Interviewer: What surface does this nanobody cover on its target, a bacterial uracil-DNA glycosylase?
Target sequence: MSNVAAQQTLSFEPAPLNDAHLTQWPPLLAGLDEHWAKMVRGFFASSAGGELNAKLENILAAGHVVYPPDPLLALRLTPLQDVRVVILGQDPYHGPGQAQGLAFSVAPGVRVPPSLRNIFKELARSLAVPIPAQGSLEHWAKQGVLLLNACLTVEAGQPGSHARLGWETLTDAMVKAVAQRKRPAVFMLWGAHAQAKKMLIDAADPEQIHLVLQANHPSPLSAMRPPVPFIGCGHFVQADQFLKKNGGKPIEW
Starting nanobody: QVQLQESGGGLVQAGGSLRLSCAASGYALSTLDMGWYRQAPGKEREFVAAILLYGTTLYADSVKGRFTISRDNAKNTVYLQMNSLKPEDTAVYYCAAVALSDPVDIYWGQGTQVTVSS

Predicted complex (target, then binder):
Amino acid sequence: MSNVAAQQTLSFEPAPLNDAHLTQWPPLLAGLDEHWAKMVRGFFASSAGGELNAKLENILAAGHVVYPPDPLLALRLTPLQDVRVVILGQDPYHGPGQAQGLAFSVAPGVRVPPSLRNIFKELARSLAVPIPAQGSLEHWAKQGVLLLNACLTVEAGQPGSHARLGWETLTDAMVKAVAQRKRPAVFMLWGAHAQAKKMLIDAADPEQIHLVLQANHPSPLSAMRPPVPFIGCGHFVQADQFLKKNGGKPIEW
Amino acid sequence: QVQLQESGGGLVQAGGSLRLSCAASGYALSTLDMGWYRQAPGKEREFVAAILLYGTTLYADSVKGRFTISRDNAKNTVYLQMNSLKPEDTAVYYCAAVALSDPVDIYWGQGTQVTVSS
Repeated sequence: MSNVAAQQTLSFEPAPLNDAHLTQWPPLLAGLDEHWAKMVRGFFASSAGGELNAKLENILAAGHVVYPPDPLLALRLTPLQDVRVVILGQDPYHGPGQAQGLAFSVAPGVRVPPSLRNIFKELARSLAVPIPAQGSLEHWAKQGVLLLNACLTVEAGQPGSHARLGWETLTDAMVKAVAQRKRPAVFMLWGAHAQAKKMLIDAADPEQIHLVLQANHPSPLSAMRPPVPFIGCGHFVQADQFLKKNGGKPIEW
Repeated sequence: QVQLQESGGGLVQAGGSLRLSCAASGYALSTLDMGWYRQAPGKEREFVAAILLYGTTLYADSVKGRFTISRDNAKNTVYLQMNSLKPEDTAVYYCAAVALSDPVDIYWGQGTQVTVSS
């Protein structure tokens, strides 16, 4: 009987089981920029963060499957001082192998979900570029696009299941931290849940130095609908123009 | 795969009401964006209403104030309450679903006929 066949099956890149998931909590903070790390540590030391940590530890100890495998990935890829664009999502994809820790993004090799397909249609239409072939948005994040969900974890197959764990205390503070900077940024608020954060952004930015863009959610059921259809909204062009006006180069989307 | 079965269509006089139902199977309703479209003879399928996963509702201008979309996750069913019906509401009404984790854009039901007589 051949151990070589078993080793060959396991020896090249770990073939993803397409079930990459959160395996331990609390997370390592190594690799976060110091500004994000300070905020995360402060949150975990707070009453709300301590309760969230205890709940997540219990959920994992009970054997529940939680996505994404790295809830803090957006913060690892986009340091606070590098943020140029904020795109807000609600919670991670709840299907196996999809969520990587960036709003709307799916892991490489995963089929592009419907909302992301509409994001790519608008990108291609407005910038006159080809529709992207794969759904990872890591290259956006590495260029200063903070792809932040309001809730950073989800139980498999149960969207919104972690909405009350207290994640929004941390993620609202992060949105506020970007808005309080003196360096202008673009906020793209797609759908009612993201648009509800406009009051927080405006309160944190009394000089109104940021560009706040609003459109319907990119879901196929809302993307073409009034009042502000996502398809045709022009947000990528407007963001690039704003960044250029403020001394930055456009994002290579 | 999502499977959708509409019911509740029929003949009604102008000014009347109907309630359409759409039973979903294959996915929990709580994982879906849901909506209704309609298609009159010789016309393109047009949007009527949607209820997104986290509760946002959307309506075509032609039905605002007359139609209400709602969901009952325990029954895995979405509803369209249609009040103050007009002859121009006559169409086949299709239930629509988007599974956020699935590459298919929209899953469609088989449709239910609504006929509004004057």

Designer: Mostly loops. The target offers nonpolar spots at P159, P220 and L221, polar groups at D91 and S219, and a short helical stretch carrying P114 and R117. Numbering runs sequentially along each chain, without an antibody scheme. All structures and outcomes here are computed predictions, with no binding measurements behind them.

Interviewer: The first design is D33E/S101D/P103G. In the binder, D33 hydrogen-bonds to target S219 and touches L221, S101 grazes target Q98, and P103 rests on target R111 while its backbone bonds to R117. What happens?

Designer: The trio is predicted to improve binding and becomes the reference, the design to beat. E33 and G103 keep those hydrogen bonds, and D101 stays peripheral. Binder L52 gains contact with target L221, L100 a backbone bond to target Q98, and D102 a salt bridge to target R111. Glycine may let CDR3 settle differently, but no replacement is isolated.

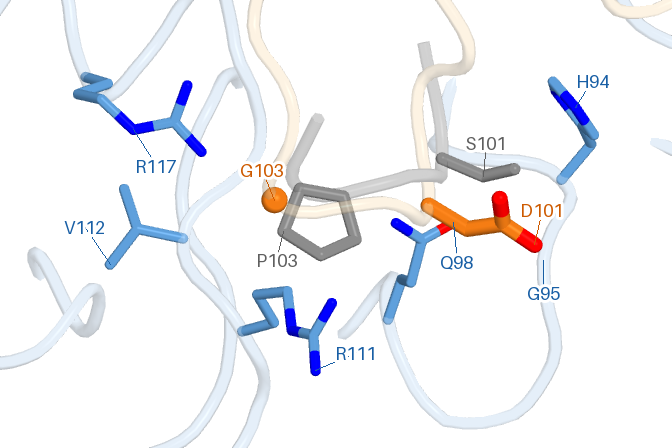
P103G and S101D near target Q98, R111 and R117, with old side chains gray, new ones orange and target residues blue. In every panel, a dashed line is a polar contact in that particular model; some don't hold up in repeat predictions, and the text doesn't count them.

Interviewer: What about L53R/Y54A/D102Y? L53 lies on target P159, Y54 covers target Q90, P159 and G160 and bonds to D91, and D102 pairs with target R111.

Designer: These are predicted to impair binding severely, leaving no reliable pose. Losing CDR2 packing and a charge pair together may be too much.

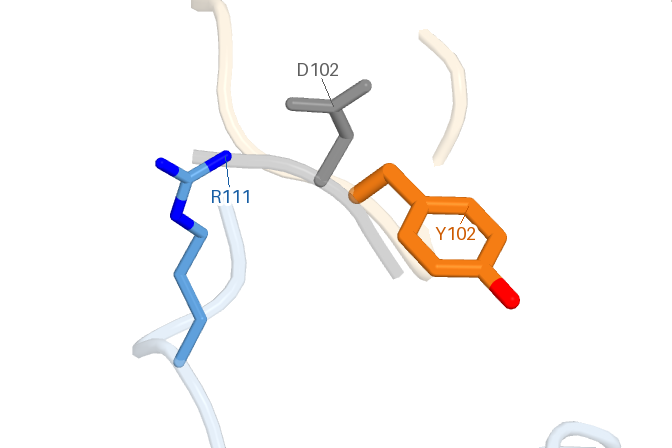
D102Y beside target R111.

Interviewer: D101G/D102W replaces two CDR3 aspartates, one brushing target Q98, the other paired with R111. How does it fare?

Designer: It too is predicted to impair binding heavily. G101 skims the surface, W102 merely grazes target E13, and both the salt bridge and binder L100's backbone bond vanish. Tryptophan cannot offer arginine a negative charge, though the glycine may also unsettle the loop.

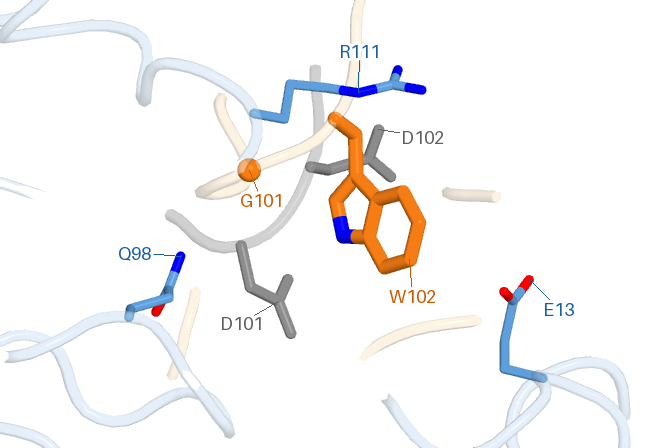
D102W and D101G with target E13, Q98 and R111.

Interviewer: In T31H/L53Y/I106W, the old residues sit against the target's H94 and P159, P159 again, and P220, respectively. What do larger rings do?

Designer: They are predicted to impair binding greatly, and no dependable pose emerges. Crowding is plausible, but the culprit is unclear.

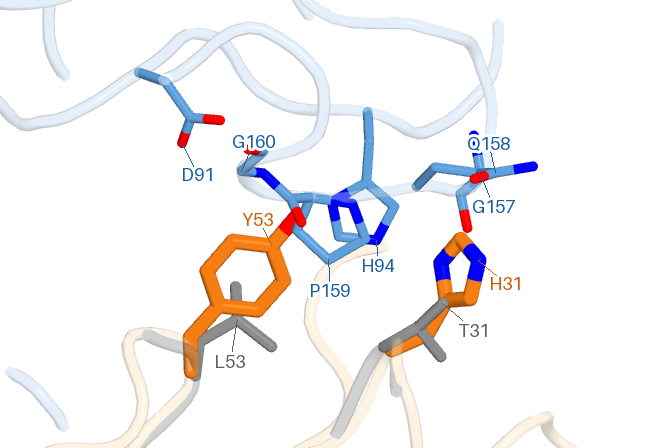
L53Y and T31H, laid onto the reference pose, near target H94 and P159.

Interviewer: And Y54H/D105Y? Y54 bonds to target D91, and D105 forms a salt bridge with target R117.

Designer: Again the replacements are predicted to impair binding sharply, with the nanobody's placement uncertain. Tyrosine cannot preserve the charge pair, but either change could be responsible.

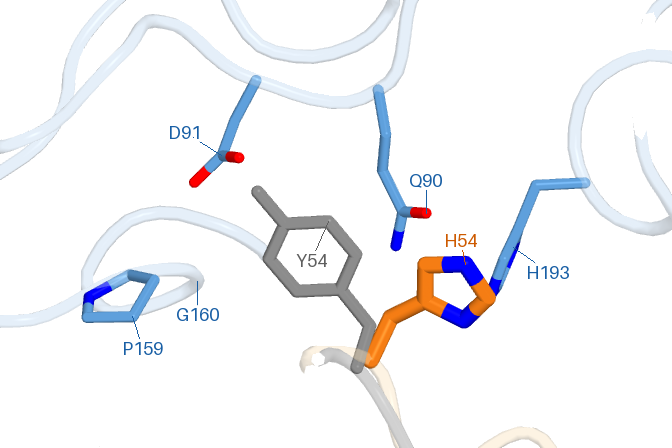
Y54H, laid onto the reference pose, near target Q90, D91 and P159.

Interviewer: Next is S30Y/G103Y/D105N. S30 hardly reaches target P159, while G103's backbone and D105's carboxylate both hold target R117.

Designer: This set is predicted to impair binding badly. The pose shifts: Y30 meets target H94, G95 and P96, Y103 leans on R117, and N105 finds no steady partner. Other contacts appear, but binder T31, L52 and L53 leave their usual partners. The new packing apparently cannot replace the polar grip on R117.

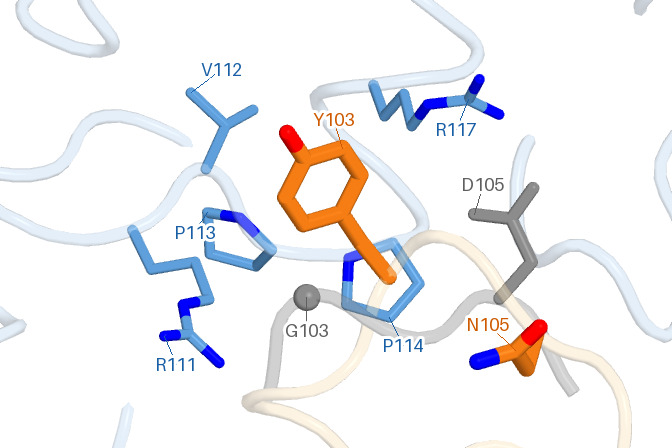
G103Y and D105N near target R111, P114 and R117.

Interviewer: What of T31I/L58G, where T31 touches target H94 and P159, and L58 touches target S222?

Designer: The pair is predicted to impair binding drastically and yields no trustworthy pose. Isoleucine may fit poorly where threonine sat, or glycine may leave a gap and loosen CDR2.

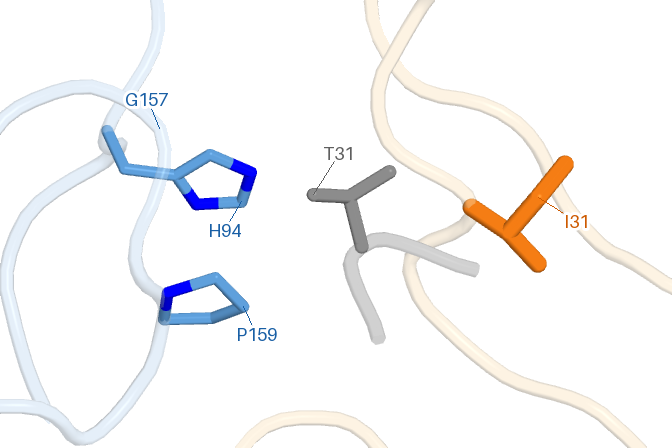
T31I among target H94, G157 and P159.

Interviewer: Y54F/V104Y removes the hydroxyl from the ring that bonds to target D91, and enlarges a valine that skims target P114 and R117. The result?

Designer: It is predicted to impair binding, though less drastically. F54 keeps the packing without the bond, and Y104 remains marginal. Binder L52, L58 and L100 also lose contacts, so the missing hydroxyl need not be the cause.

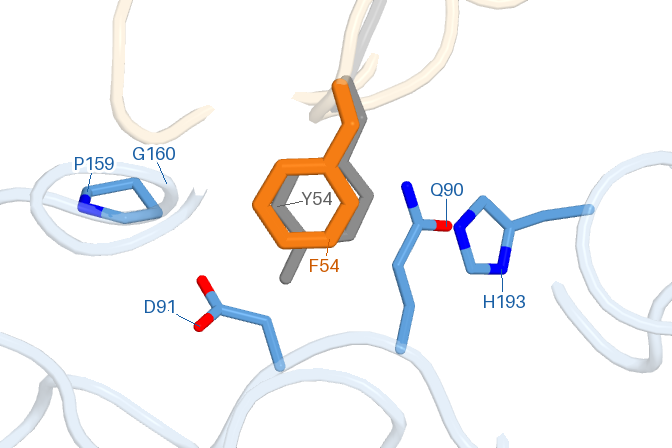
Y54F with target Q90, D91, P159 and G160.

Interviewer: I106M changes a CDR3 residue resting on target P220. What follows?

Designer: This replacement is predicted to improve binding, and the reference now includes it. M106 reaches both P220 and L221 on the target. Its flexible, unbranched chain probably follows that nonpolar surface more closely.

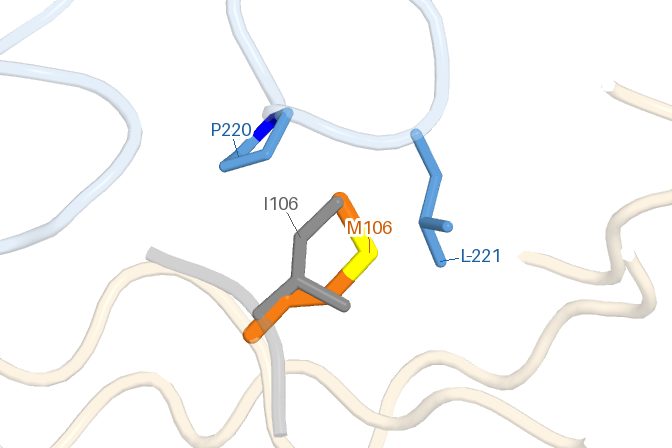
I106M against target P220 and L221.

Interviewer: E33D restores the original CDR1 residue, where glutamate now bonds to target S219. Does the length matter?

Designer: The shorter chain is predicted to impair binding strongly. D33 still bonds to S219, so the contacts don't explain it. Perhaps glutamate makes that bond with better geometry.

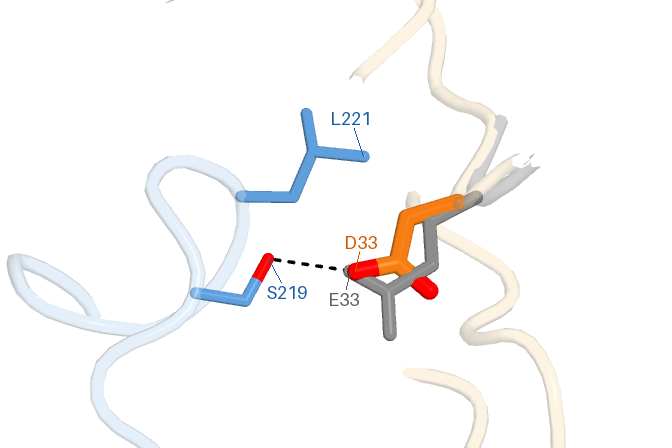
E33D near target S219 and L221.

Interviewer: Now Y54H/L100Q. Y54 bonds to target D91, while L100 touches target H94 and makes a backbone bond to Q98.

Designer: Together they are predicted to improve binding, giving a new reference. H54 retains the D91 bond and packs against target Q90 and P159. Q100 keeps its backbone bond, meets target P114, and bonds to both the backbone and side chain of S115. An amide can make bonds that leucine's side chain cannot, a likely but unisolated benefit. Histidine's fit here also casts suspicion on D105Y in the earlier pairing.

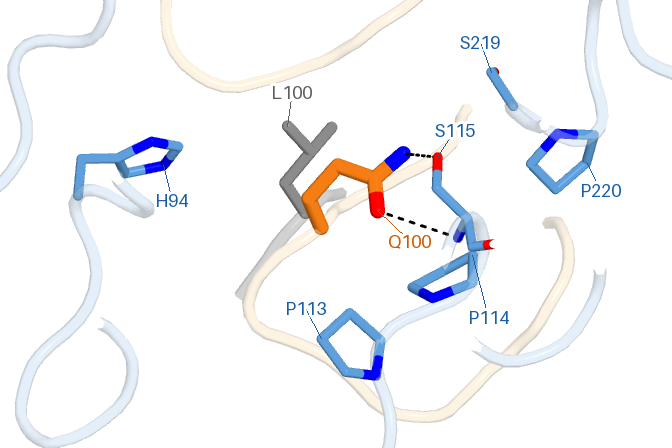
L100Q near target H94, P114 and S115.

Interviewer: How about L52I/V98T? Both binder residues contact target L221, and V98 also touches P114 and P220.

Designer: Small as they are, they are predicted to impair binding markedly. I52 scarcely reaches L221, T98 loses it, and binder D102's salt bridge disappears. That leucine seems to need closely fitted nonpolar neighbours.

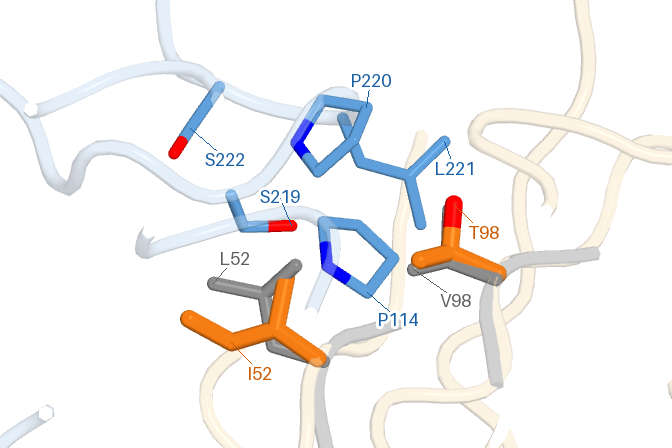
V98T and L52I around target P114, P220 and L221.

Interviewer: S30Q lengthens a CDR1 residue that just brushes target P159. Any effect?

Designer: Predicted binding is essentially unchanged, so the reference stays. Q30 bonds to the backbone of target G157, which binder T31 now touches too. A bond at the rim may only replace one to water.

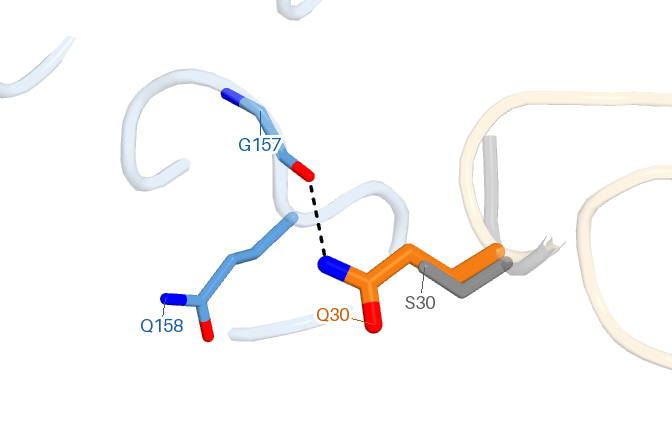
S30Q beside target G157 and Q158.

Interviewer: And H54L, where histidine packs against target Q90 and P159 and bonds to D91?

Designer: It is predicted to leave binding about the same, and H54 is retained. Leucine keeps the packing without the bond, suggesting that the D91 bond is dispensable here.

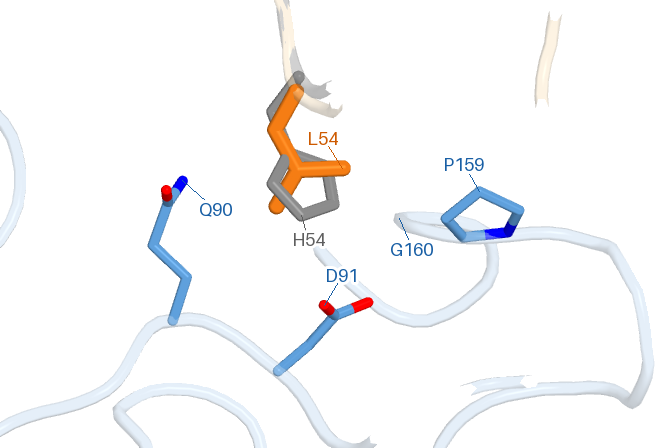
H54L with target Q90, D91 and P159.

Interviewer: Consider L58I/Q100Y/G103W. The old residues touch target S222, bond to target Q98 and S115, and bond to target R117, respectively.

Designer: The combination is predicted to impair binding substantially. I58 moves to target R225, Y100 adds target Y93 but loses the bond to S115's backbone, and W103 lies on target R111. Binder D102's salt bridge is lost, possibly because the tryptophan intrudes on that arginine.

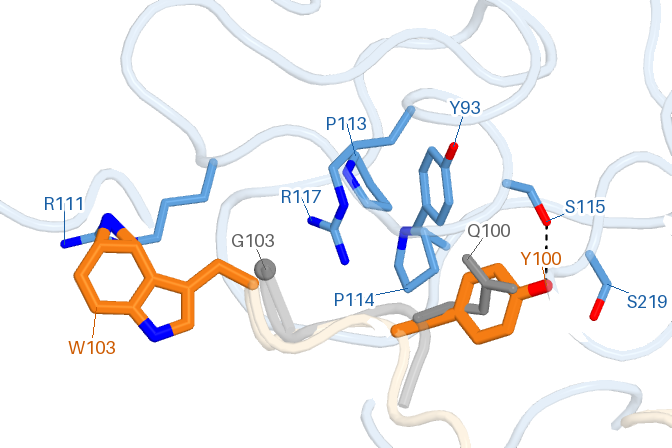
Q100Y and G103W near target Y93, R111, S115 and R117.

Interviewer: What does L58F do, in place of the leucine on target S222?

Designer: It is predicted neither to improve nor to impair binding appreciably, so L58 stays. The ring adds target N216 and R225, but covering more of this polar edge apparently brings little.

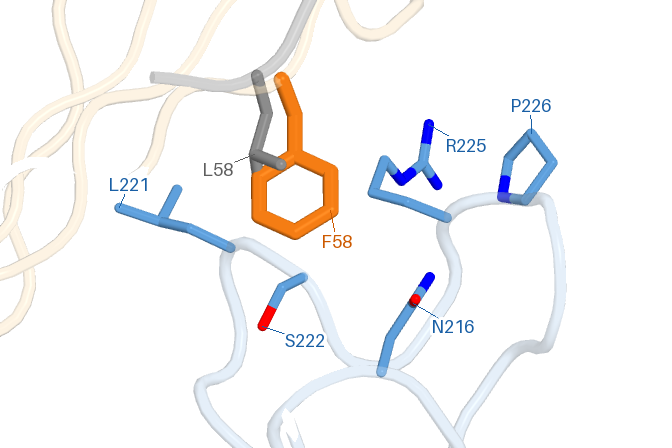
L58F near target N216, S222 and R225.

Interviewer: Which design is best overall?

Designer: The one carrying D33E/Y54H/L100Q/S101D/P103G/I106M. It is predicted to improve binding greatly over the start, with a confidently modelled interface.
Final nanobody: QVQLQESGGGLVQAGGSLRLSCAASGYALSTLEMGWYRQAPGKEREFVAAILLHGTTLYADSVKGRFTISRDNAKNTVYLQMNSLKPEDTAVYYCAAVAQDDGVDMYWGQGTQVTVSS

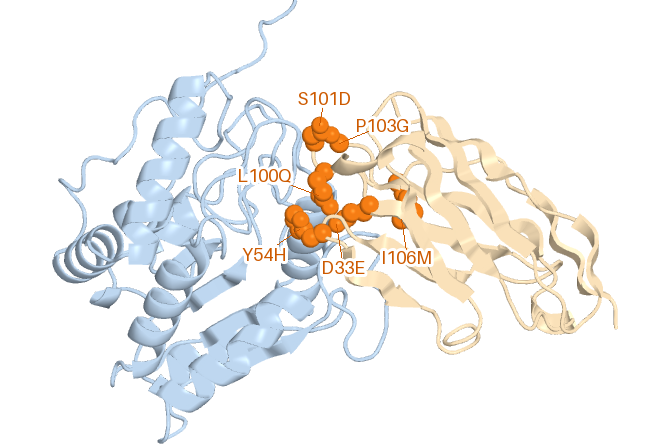
The final complex, target pale blue and binder pale orange, with side chains that differ from the start as orange spheres.

Interviewer: So what does this target want from a binder?

Designer: The predictions favor nonpolar side chains around the target's P220 and L221, supplied by binder L52, V98 and M106, and glutamate rather than aspartate at binder position 33, facing target S219. They favor binder D102 and D105 opposite target R111 and R117, with glycine at 103, and binder Q100 bonding to target S115. Binder T31 and L53 cover target P159. Binder position 54 accepts histidine or leucine, while S30Q and L58F make little difference.

They disfavor combinations that remove either salt bridge, weaken the packing around target L221, or put bulky rings at binder positions 31, 53 or 103, although those replacements never appear alone. Extra contacts at the rim are no sure route to better predicted binding.